# Mutating a nanobody against a bacterial Trm112 family protein

The target is a bacterial Trm112 family protein, and the binder is a nanobody. All structures and outcomes here are computed predictions, with nothing measured at the bench.

Target sequence: MPIKDELLKILCCPVSKETVRMMTKKELEQVNSHITDSSCILIEFRSVGGEIIDQKLEEGLITIDEKIIYQVRNNIPHMIPEQGIYVPIDFQFTQLEAT

Starting design: DVQLVESGGGVVQPGGSLRLSCVASGYTGTFLIMGWYRQAPGKEREKVAHIDSNRNTNYADSAKGRFTISRDESKNTVYLQMNSLRPEDTAAYYCRAYDGDDKEIYWGQGTLVTVSS

In silico complex, binder last:
């Protein structure tokens, strides 16, 4: 069952308490391309608990300020503080196209 | 076909006030989250404030007590009332809307705010 707007309204980052939203498809693709690129050691996605993220994300929640990602697997948000994924300071999402 | 159009920017003296508006067109639903971001020359874009569809608000520390975000539910419009403006508030201010149904983000083109004596 997809995450509904009603659930998003009550979720917040357990680390920063910032509001979260679902990642866009473009954002997810950008993150996953860096995770699977073994030659890109300067851009490292690491969990709050210290684990390096080396497998593609299925879906994600991201803080409104774009600092922390939480995995969503099988439509279940994994909102445990230690499982948050830092967005590296050097990583920049591509600006979205105007529609 | 969603477009966000900001207005209300301009030049004001320190201590002055401005009210920014952002009107969405091409969208008939309710955005889950709307907000204001700003980018000063040579700096990264930063969140100023956001407001959800239940009117819960969140402010950056630099905006608390001086700025107020509000929204008009019937018009898909978000406002930023900026009081007690300081030179460091000088920036381009951008409206942003998040559509939870389509998982899409829309940005406005920005409106320039200059605070100078």
């Amino acid at each position: 069952m997809p995450i509904k707007d009603e659930l998003l309204k009550i979720l917040c980052c357990p680390v920063s308490k910032e509001t979260v939203r679902m990642m866009t498809k473009k954002e997810l693709e950008q993150v996953n391309s860096h995770i699977t690129d073994s030659s890109c050691i300067l851009i490292e996605f690491r969990s709050v608990g210290g684990e390096i993220i080396d497998q593609k994300l299925e879906e994600g929640l991201i803080t409104i300020d774009e600092k922390i990602i939480y995995q969503v697997r099988n439509n279940i948000p994994h909102m445990i503080p230690e499982q948050g994924i830092y967005v590296p300071i050097d990583f920049q999402f591509t600006q979205l196209e105007a529609t | 076909d969603v477009q966000l159009v900001e207005s209300g920017g301009g030049v004001v003296q320190p201590g002055g006030s401005l009210r920014l508006s952002c009107v969405a067109s091409g969208y008939t639903g309710t955005f889950l989250i709307m907000g204001w971001y700003r980018q000063a020359p040579g700096k990264e874009r930063e969140k100023v404030a956001h407001i959800d569809s239940n009117r819960n608000t969140n402010y950056a520390d630099s905006a608390k007590g001086r700025f107020t975000i509000s929204r008009d539910e019937s018009k898909n419009t978000v406002y930023l009332q900026m009081n007690s403006l300081r030179p460091e508030d000088t920036a381009a201010y951008y409206c942003r809307a998040y559509d939870g149904d389509d998982k899409e983000i829309y940005w406005g083109q920005g409106t320039l705010v200059t605070v100078s004596s």

In the starting model, CDR1 rests Leu32 against target Asp5, Leu8 and Lys9, and Ile33 against target Ile64. In CDR2, His50 and Ser53 hydrogen-bond to target Thr19 and Lys9, respectively. Framework Lys47 forms a salt bridge with target Glu18.

CDR3 covers target Arg21, Met22 and Thr24 using Tyr98, Lys103 and Ile105. Salt bridges join binder Arg96 to target Glu66 and binder Lys103 to target Glu59. Like charges also meet, with binder Arg96 near target Arg21 and binder Asp101 near target Asp5.

## 1. I33Y+I105Y

I33Y+I105Y scores below the starting design, which remains the current lead. The isoleucines pack on target Ile64 from CDR1 and on target Arg21 and Thr24 from CDR3. Tyrosine may be too bulky at either site, but the mutant cannot be placed reliably enough to tell.

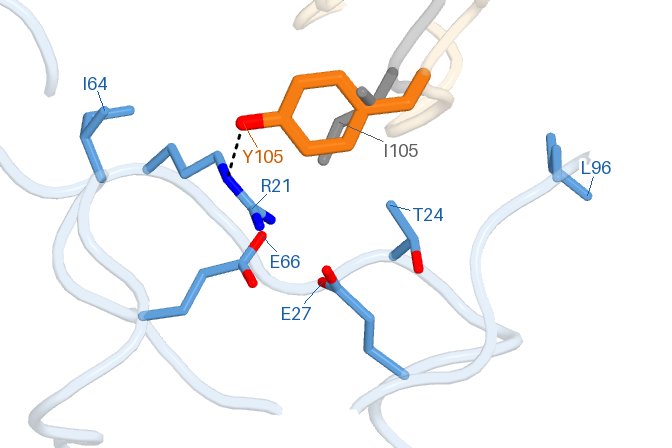
I105Y near target Arg21 and Thr24, with the old side chain gray, the new one orange and target residues blue. Here and below, any dashes link polar atoms that lie close in one sampled model; the text counts only contacts that most of the models share.

## 2. K103Y+I105F

K103Y+I105F scores far above the start and becomes the current lead. In CDR3, Tyr103 trades lysine's salt bridge with target Glu59 for a hydrogen bond to the backbone of target Ile3, while still lying against target Met22. Phe105 keeps isoleucine's partners, target Arg21 and Thr24.

The pose shifts: binder Leu32 reaches target Arg21, and binder Arg96 leaves both that like charge and its bridge to target Glu66. Flat rings plausibly suit the long methionine and arginine side chains, though neither mutation can take sole credit.

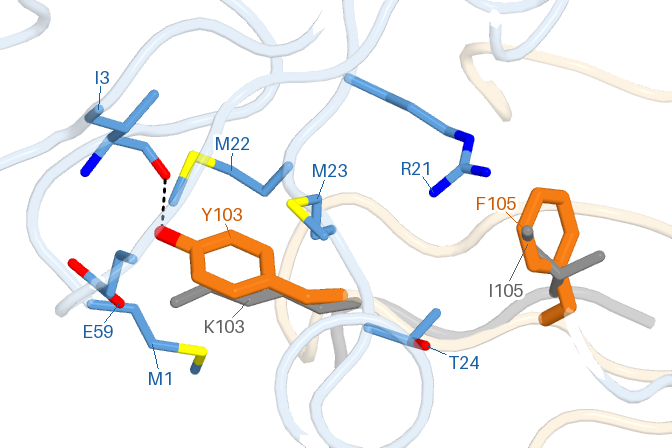
K103Y+I105F with target Ile3, Arg21, Met22, Thr24 and Glu59.

## 3. L32D+E104D

L32D+E104D scores far below the current lead. CDR1 Leu32 nestles among target Leu8, Lys9, Thr19 and Arg21, whereas CDR3 Glu104 only grazes target Thr24 and Lys25. Burying a charge in place of leucine is the likelier problem, but the mutant has no dependable pose to check.

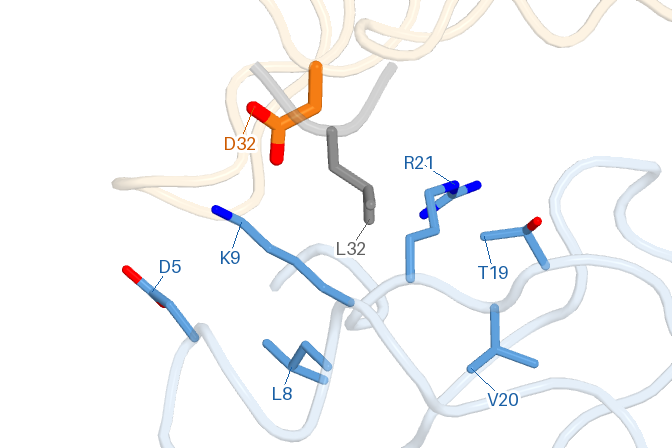
L32D among target Leu8, Lys9, Thr19 and Arg21.

## 4. S53Y+N56K

S53Y+N56K scores above the current lead, and both CDR2 mutations carry forward. Ser53 merely rests on target Lys9, while Tyr53 also hydrogen-bonds to its backbone. Asn56 has no lasting partner, but the longer, positive Lys56 forms a salt bridge with target Glu18. Either addition could explain the gain.

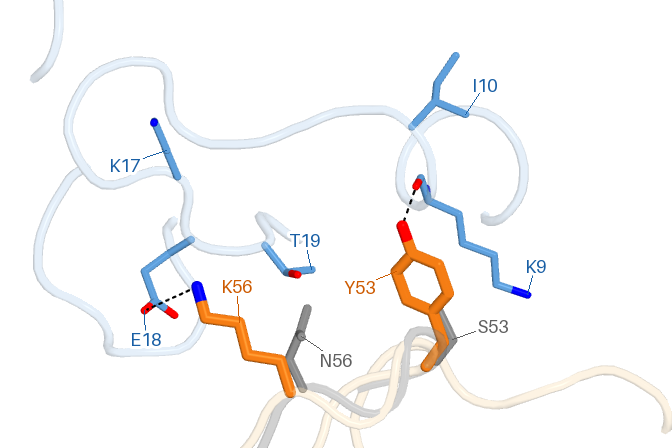
S53Y+N56K beside target Lys9, Glu18 and Thr19.

## 5. Y98S+Y103I

With Y98S+Y103I, the design scores far below the current lead. Both CDR3 tyrosines combine packing with a hydrogen bond to the target backbone, Tyr98 at target Met22 and Tyr103 at target Ile3. Serine is much shorter and isoleucine has no hydroxyl, which may be why no trustworthy pose emerges.

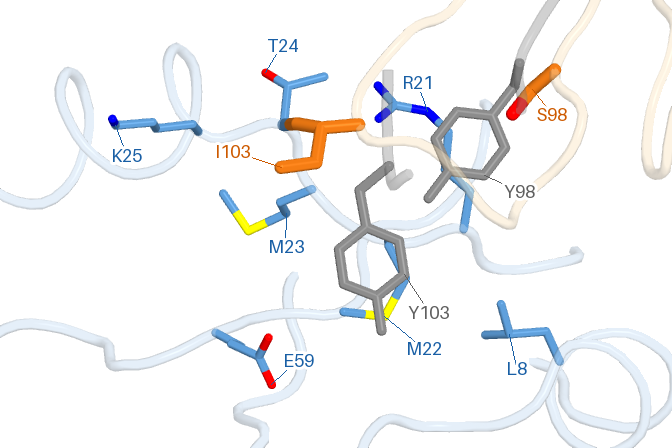
Y98S+Y103I near target Arg21, Met22 and Glu59.

## 6. D101Y+F105W

D101Y+F105W scores below the current lead. In CDR3, Asp101's backbone hydrogen bond to target Lys4 gives way to a tyrosine that just brushes target Asp5. Trp105 keeps target Arg21 but loses Thr24.

CDR1 also loosens, as binder Tyr27, Thr30 and Leu32 lose their respective contacts with target Asp5, Lys9 and Thr19. New packing of binder Asp52 on target Thr19 apparently does not compensate.

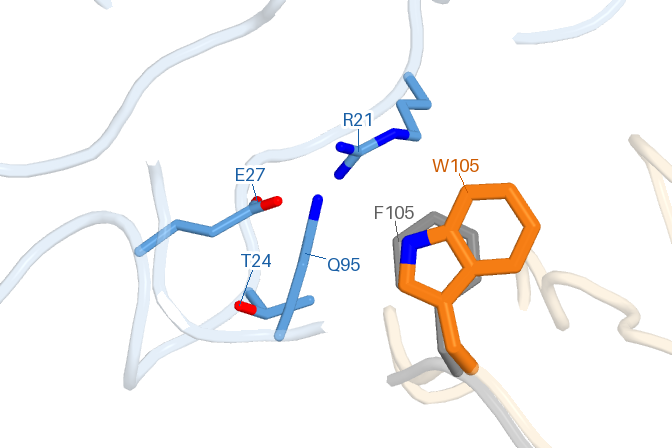
F105W near target Arg21, Thr24, Glu27 and Gln95.

## 7. Y27F+Y103M

The mutant Y27F+Y103M scores below the current lead. Without its hydroxyl, CDR1 residue 27 no longer bonds to target Asp5. Met103 still touches target Met22 but gives up both packing and hydrogen bonding at target Ile3. Neighboring CDR1 contacts rearrange too, so the cost cannot be assigned to one change.

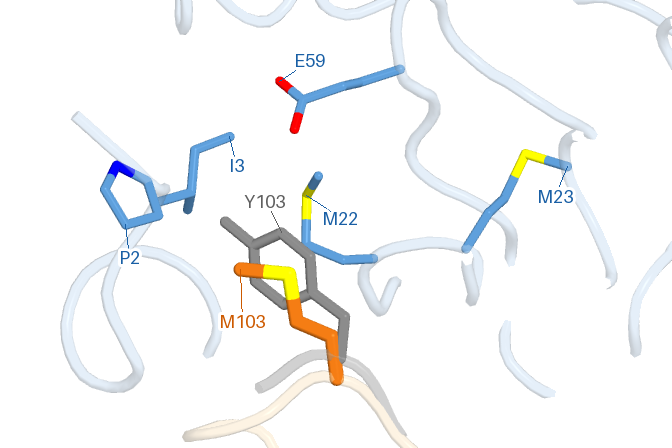
Y103M with target Ile3, Met22 and Glu59.

## 8. Y27F+G100V

Y27F+G100V scores far below the current lead. Phe27 again lacks the bond to target Asp5. In CDR3, Gly100's backbone hydrogen bond to that same residue is replaced by valine packing on target Asp5 and Leu8, and binder Tyr103 stops packing on target Ile3. A branched side chain may distort a loop that relies on glycine's flexibility.

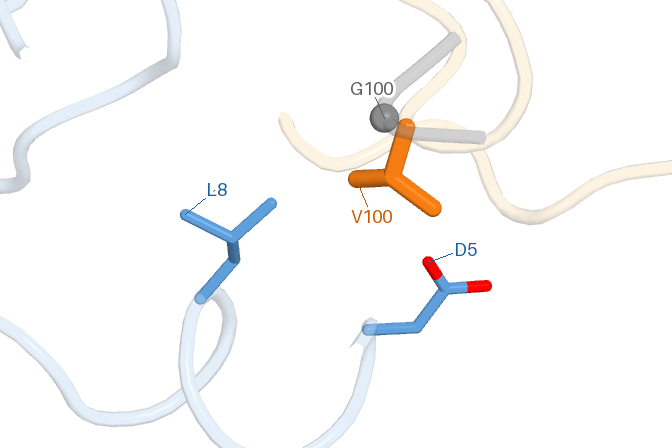
G100V beside target Asp5 and Leu8.

## 9. Y53S+Y103K

Restoring two starting residues, Y53S+Y103K scores far below the current lead. Ser53 and Lys103 still touch target Lys9 and Met22, but the hydrogen bonds to the target backbone at Lys9 and Ile3 vanish, and CDR1 loosens. The recovered salt bridge to target Glu59 seems a poor substitute.

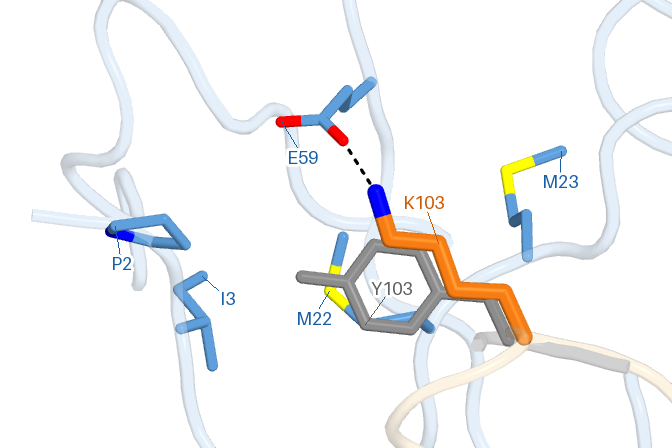
Y103K with target Ile3, Met22 and Glu59.

## 10. Y27R+Y98F

Y27R+Y98F scores far below the current lead. The original tyrosines hydrogen-bond to target Asp5 and the backbone of target Met22. Arginine could in principle pair with the aspartate, while phenylalanine has no hydroxyl to offer, but the mutant's placement is too uncertain to reveal its contacts.

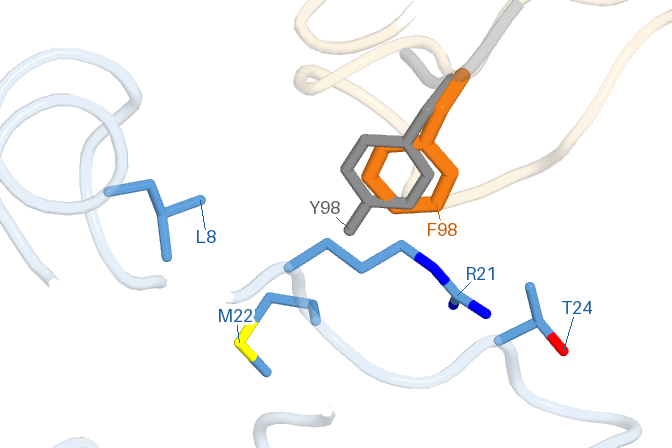
Y98F near target Leu8, Arg21 and Met22.

## 11. Y53R+R96G

The pair Y53R+R96G scores far below the current lead. Tyr53 holds target Lys9, whereas CDR3 Arg96 only skims target Glu66 and Gln95. The new arginine might repel the lysine, or glycine might slacken the base of CDR3. Without a reliable pose, both remain guesses.

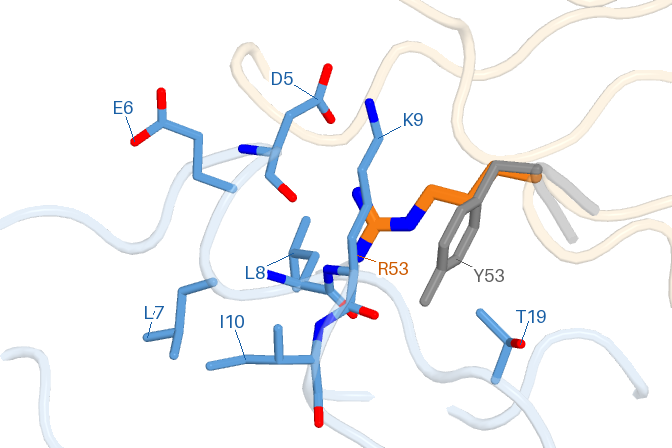
Y53R, laid onto the earlier design's pose, near target Leu8, Lys9 and Thr19.

## 12. D101E+F105L

D101E+F105L scores below the current lead. Glu101 loses the backbone bond to target Lys4 and brings its negative charge near target Asp5, while Leu105 retains target Arg21 and Thr24. The nanobody shifts, loosening CDR1 and gaining framework contacts with target Glu18, Ile64 and Glu66. Repulsion and the missing ring may both contribute.

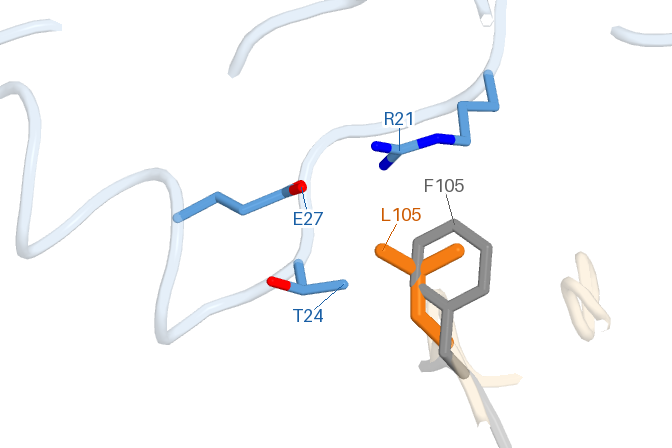
F105L beside target Arg21, Thr24 and Glu27.

## 13. F105W

On its own, F105W scores below the current lead. Phenylalanine spans target Arg21 and Thr24, but tryptophan contacts only the arginine, and CDR1 loosens as in mutant 6. The larger ring appears to fit this patch less well.

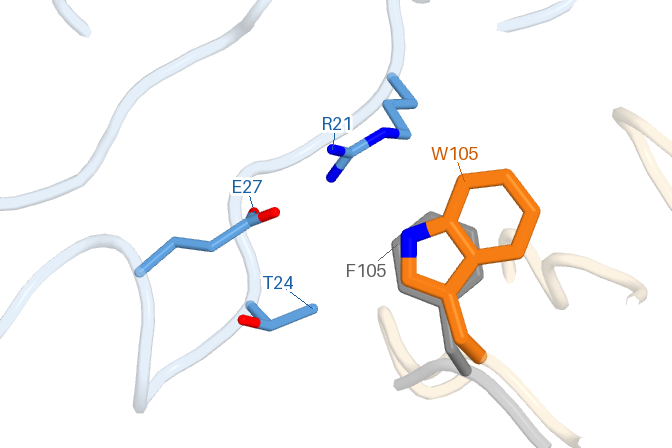
F105W beside target Arg21, Thr24 and Glu27.

## 14. Y103E+F105L

Y103E+F105L scores far below the current lead. Glu103 stays on target Met22 but loses target Ile3 and sits near target Glu59, where repulsion is likely. Leu105 keeps the same partners as phenylalanine. As in mutant 12, the pose shifts and framework contacts appear while CDR1 contacts fade.

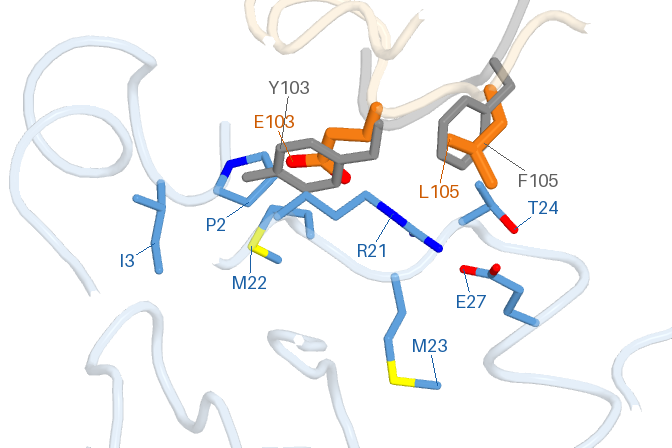
Y103E+F105L with target Ile3, Arg21, Met22 and Thr24.

## 15. I33V+Y98N

I33V+Y98N scores about level with the current lead and is not kept. Val33 packs on target Ile64 as isoleucine does. Asn98 hardly reaches target Arg21 and lacks tyrosine's bond to target Met22. New contacts, from binder His50 to target Asp65 and binder Asp101 to the backbone of target Asp5, may offset that loss.

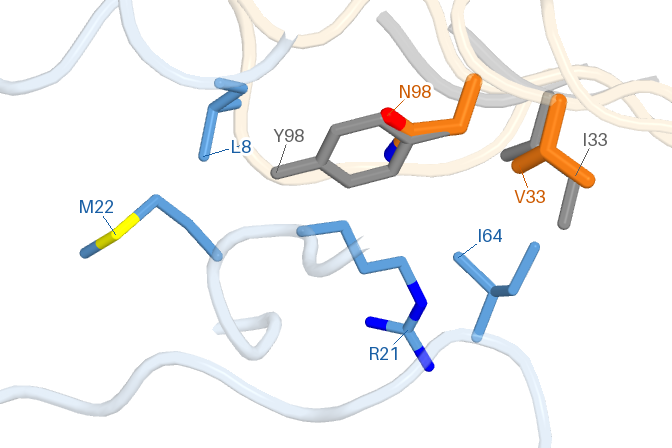
I33V+Y98N with target Arg21, Met22 and Ile64.

## 16. Y98F

Y98F alone scores far below the current lead. The ring still lies on target Arg21, but the bond to the backbone of target Met22 disappears and CDR1 loosens. That bond cannot be the whole explanation, since mutant 15 also lacks it. Perhaps this site tolerates a small polar residue better than a ring that leaves the target backbone unpaired.

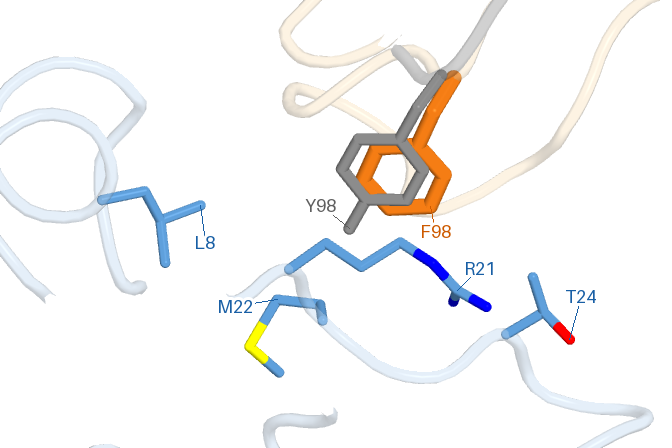
Y98F with target Arg21, Met22 and Thr24.

## 17. I33V

I33V scores above the current lead and replaces it. One carbon smaller, this CDR1 side chain still packs on target Ile64. Binder His50 gains contact with target Asp65 and binder Arg96 hydrogen-bonds to target Gln95, although binder Tyr27 lets go of target Asp5. Valine may let its neighbors settle closer, and the result suggests that Y98N cancels this benefit in mutant 15.

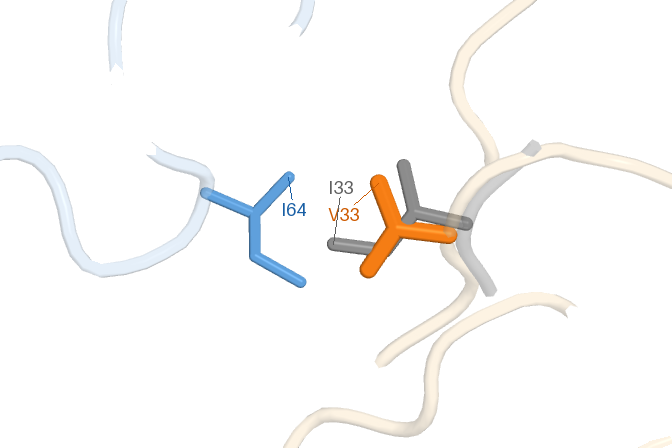
I33V beside target Ile64.

## The final design and what the target wants

Mutant 17 is the best design overall. It carries I33V+S53Y+N56K+K103Y+I105F, scores far above the start and has a confidently predicted interface.

Final design: DVQLVESGGGVVQPGGSLRLSCVASGYTGTFLVMGWYRQAPGKEREKVAHIDYNRKTNYADSAKGRFTISRDESKNTVYLQMNSLRPEDTAAYYCRAYDGDDYEFYWGQGTLVTVSS

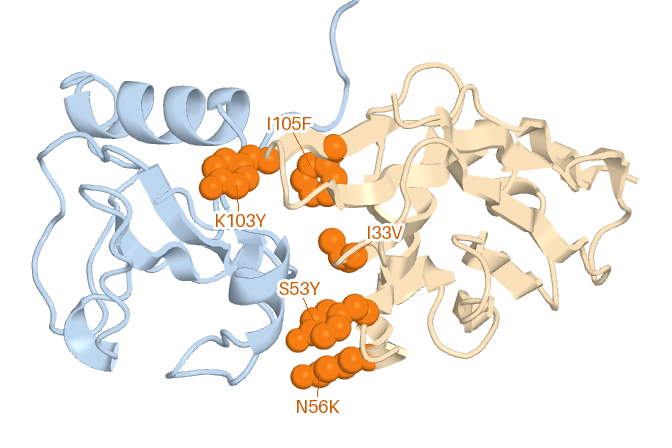
The final complex, with the target pale blue, the binder pale orange and side chains that differ from the start as orange spheres.

The predictions favor an aromatic CDR3 over target Ile3, Arg21, Met22 and Thr24. Binder positions 98 and 103 do best as tyrosines, which pack while hydrogen-bonding to the target backbone. At 105, phenylalanine is preferred to tryptophan.

In CDR1, they favor compact hydrophobic side chains, with Leu32 among target Leu8, Lys9, Thr19 and Arg21, and Val33 on target Ile64. In CDR2, they favor Tyr53 on target Lys9 together with a positive Lys56 facing target Glu18.

The clearest changes to avoid are Y98F and F105W, each tested alone. Paired mutations also argue, less directly, against charge at binder positions 32, 53 or 103 and added bulk at 33 or 100. Overall, predicted binding appears to depend more on close fit and hydrogen bonds to the target backbone than on extra salt bridges.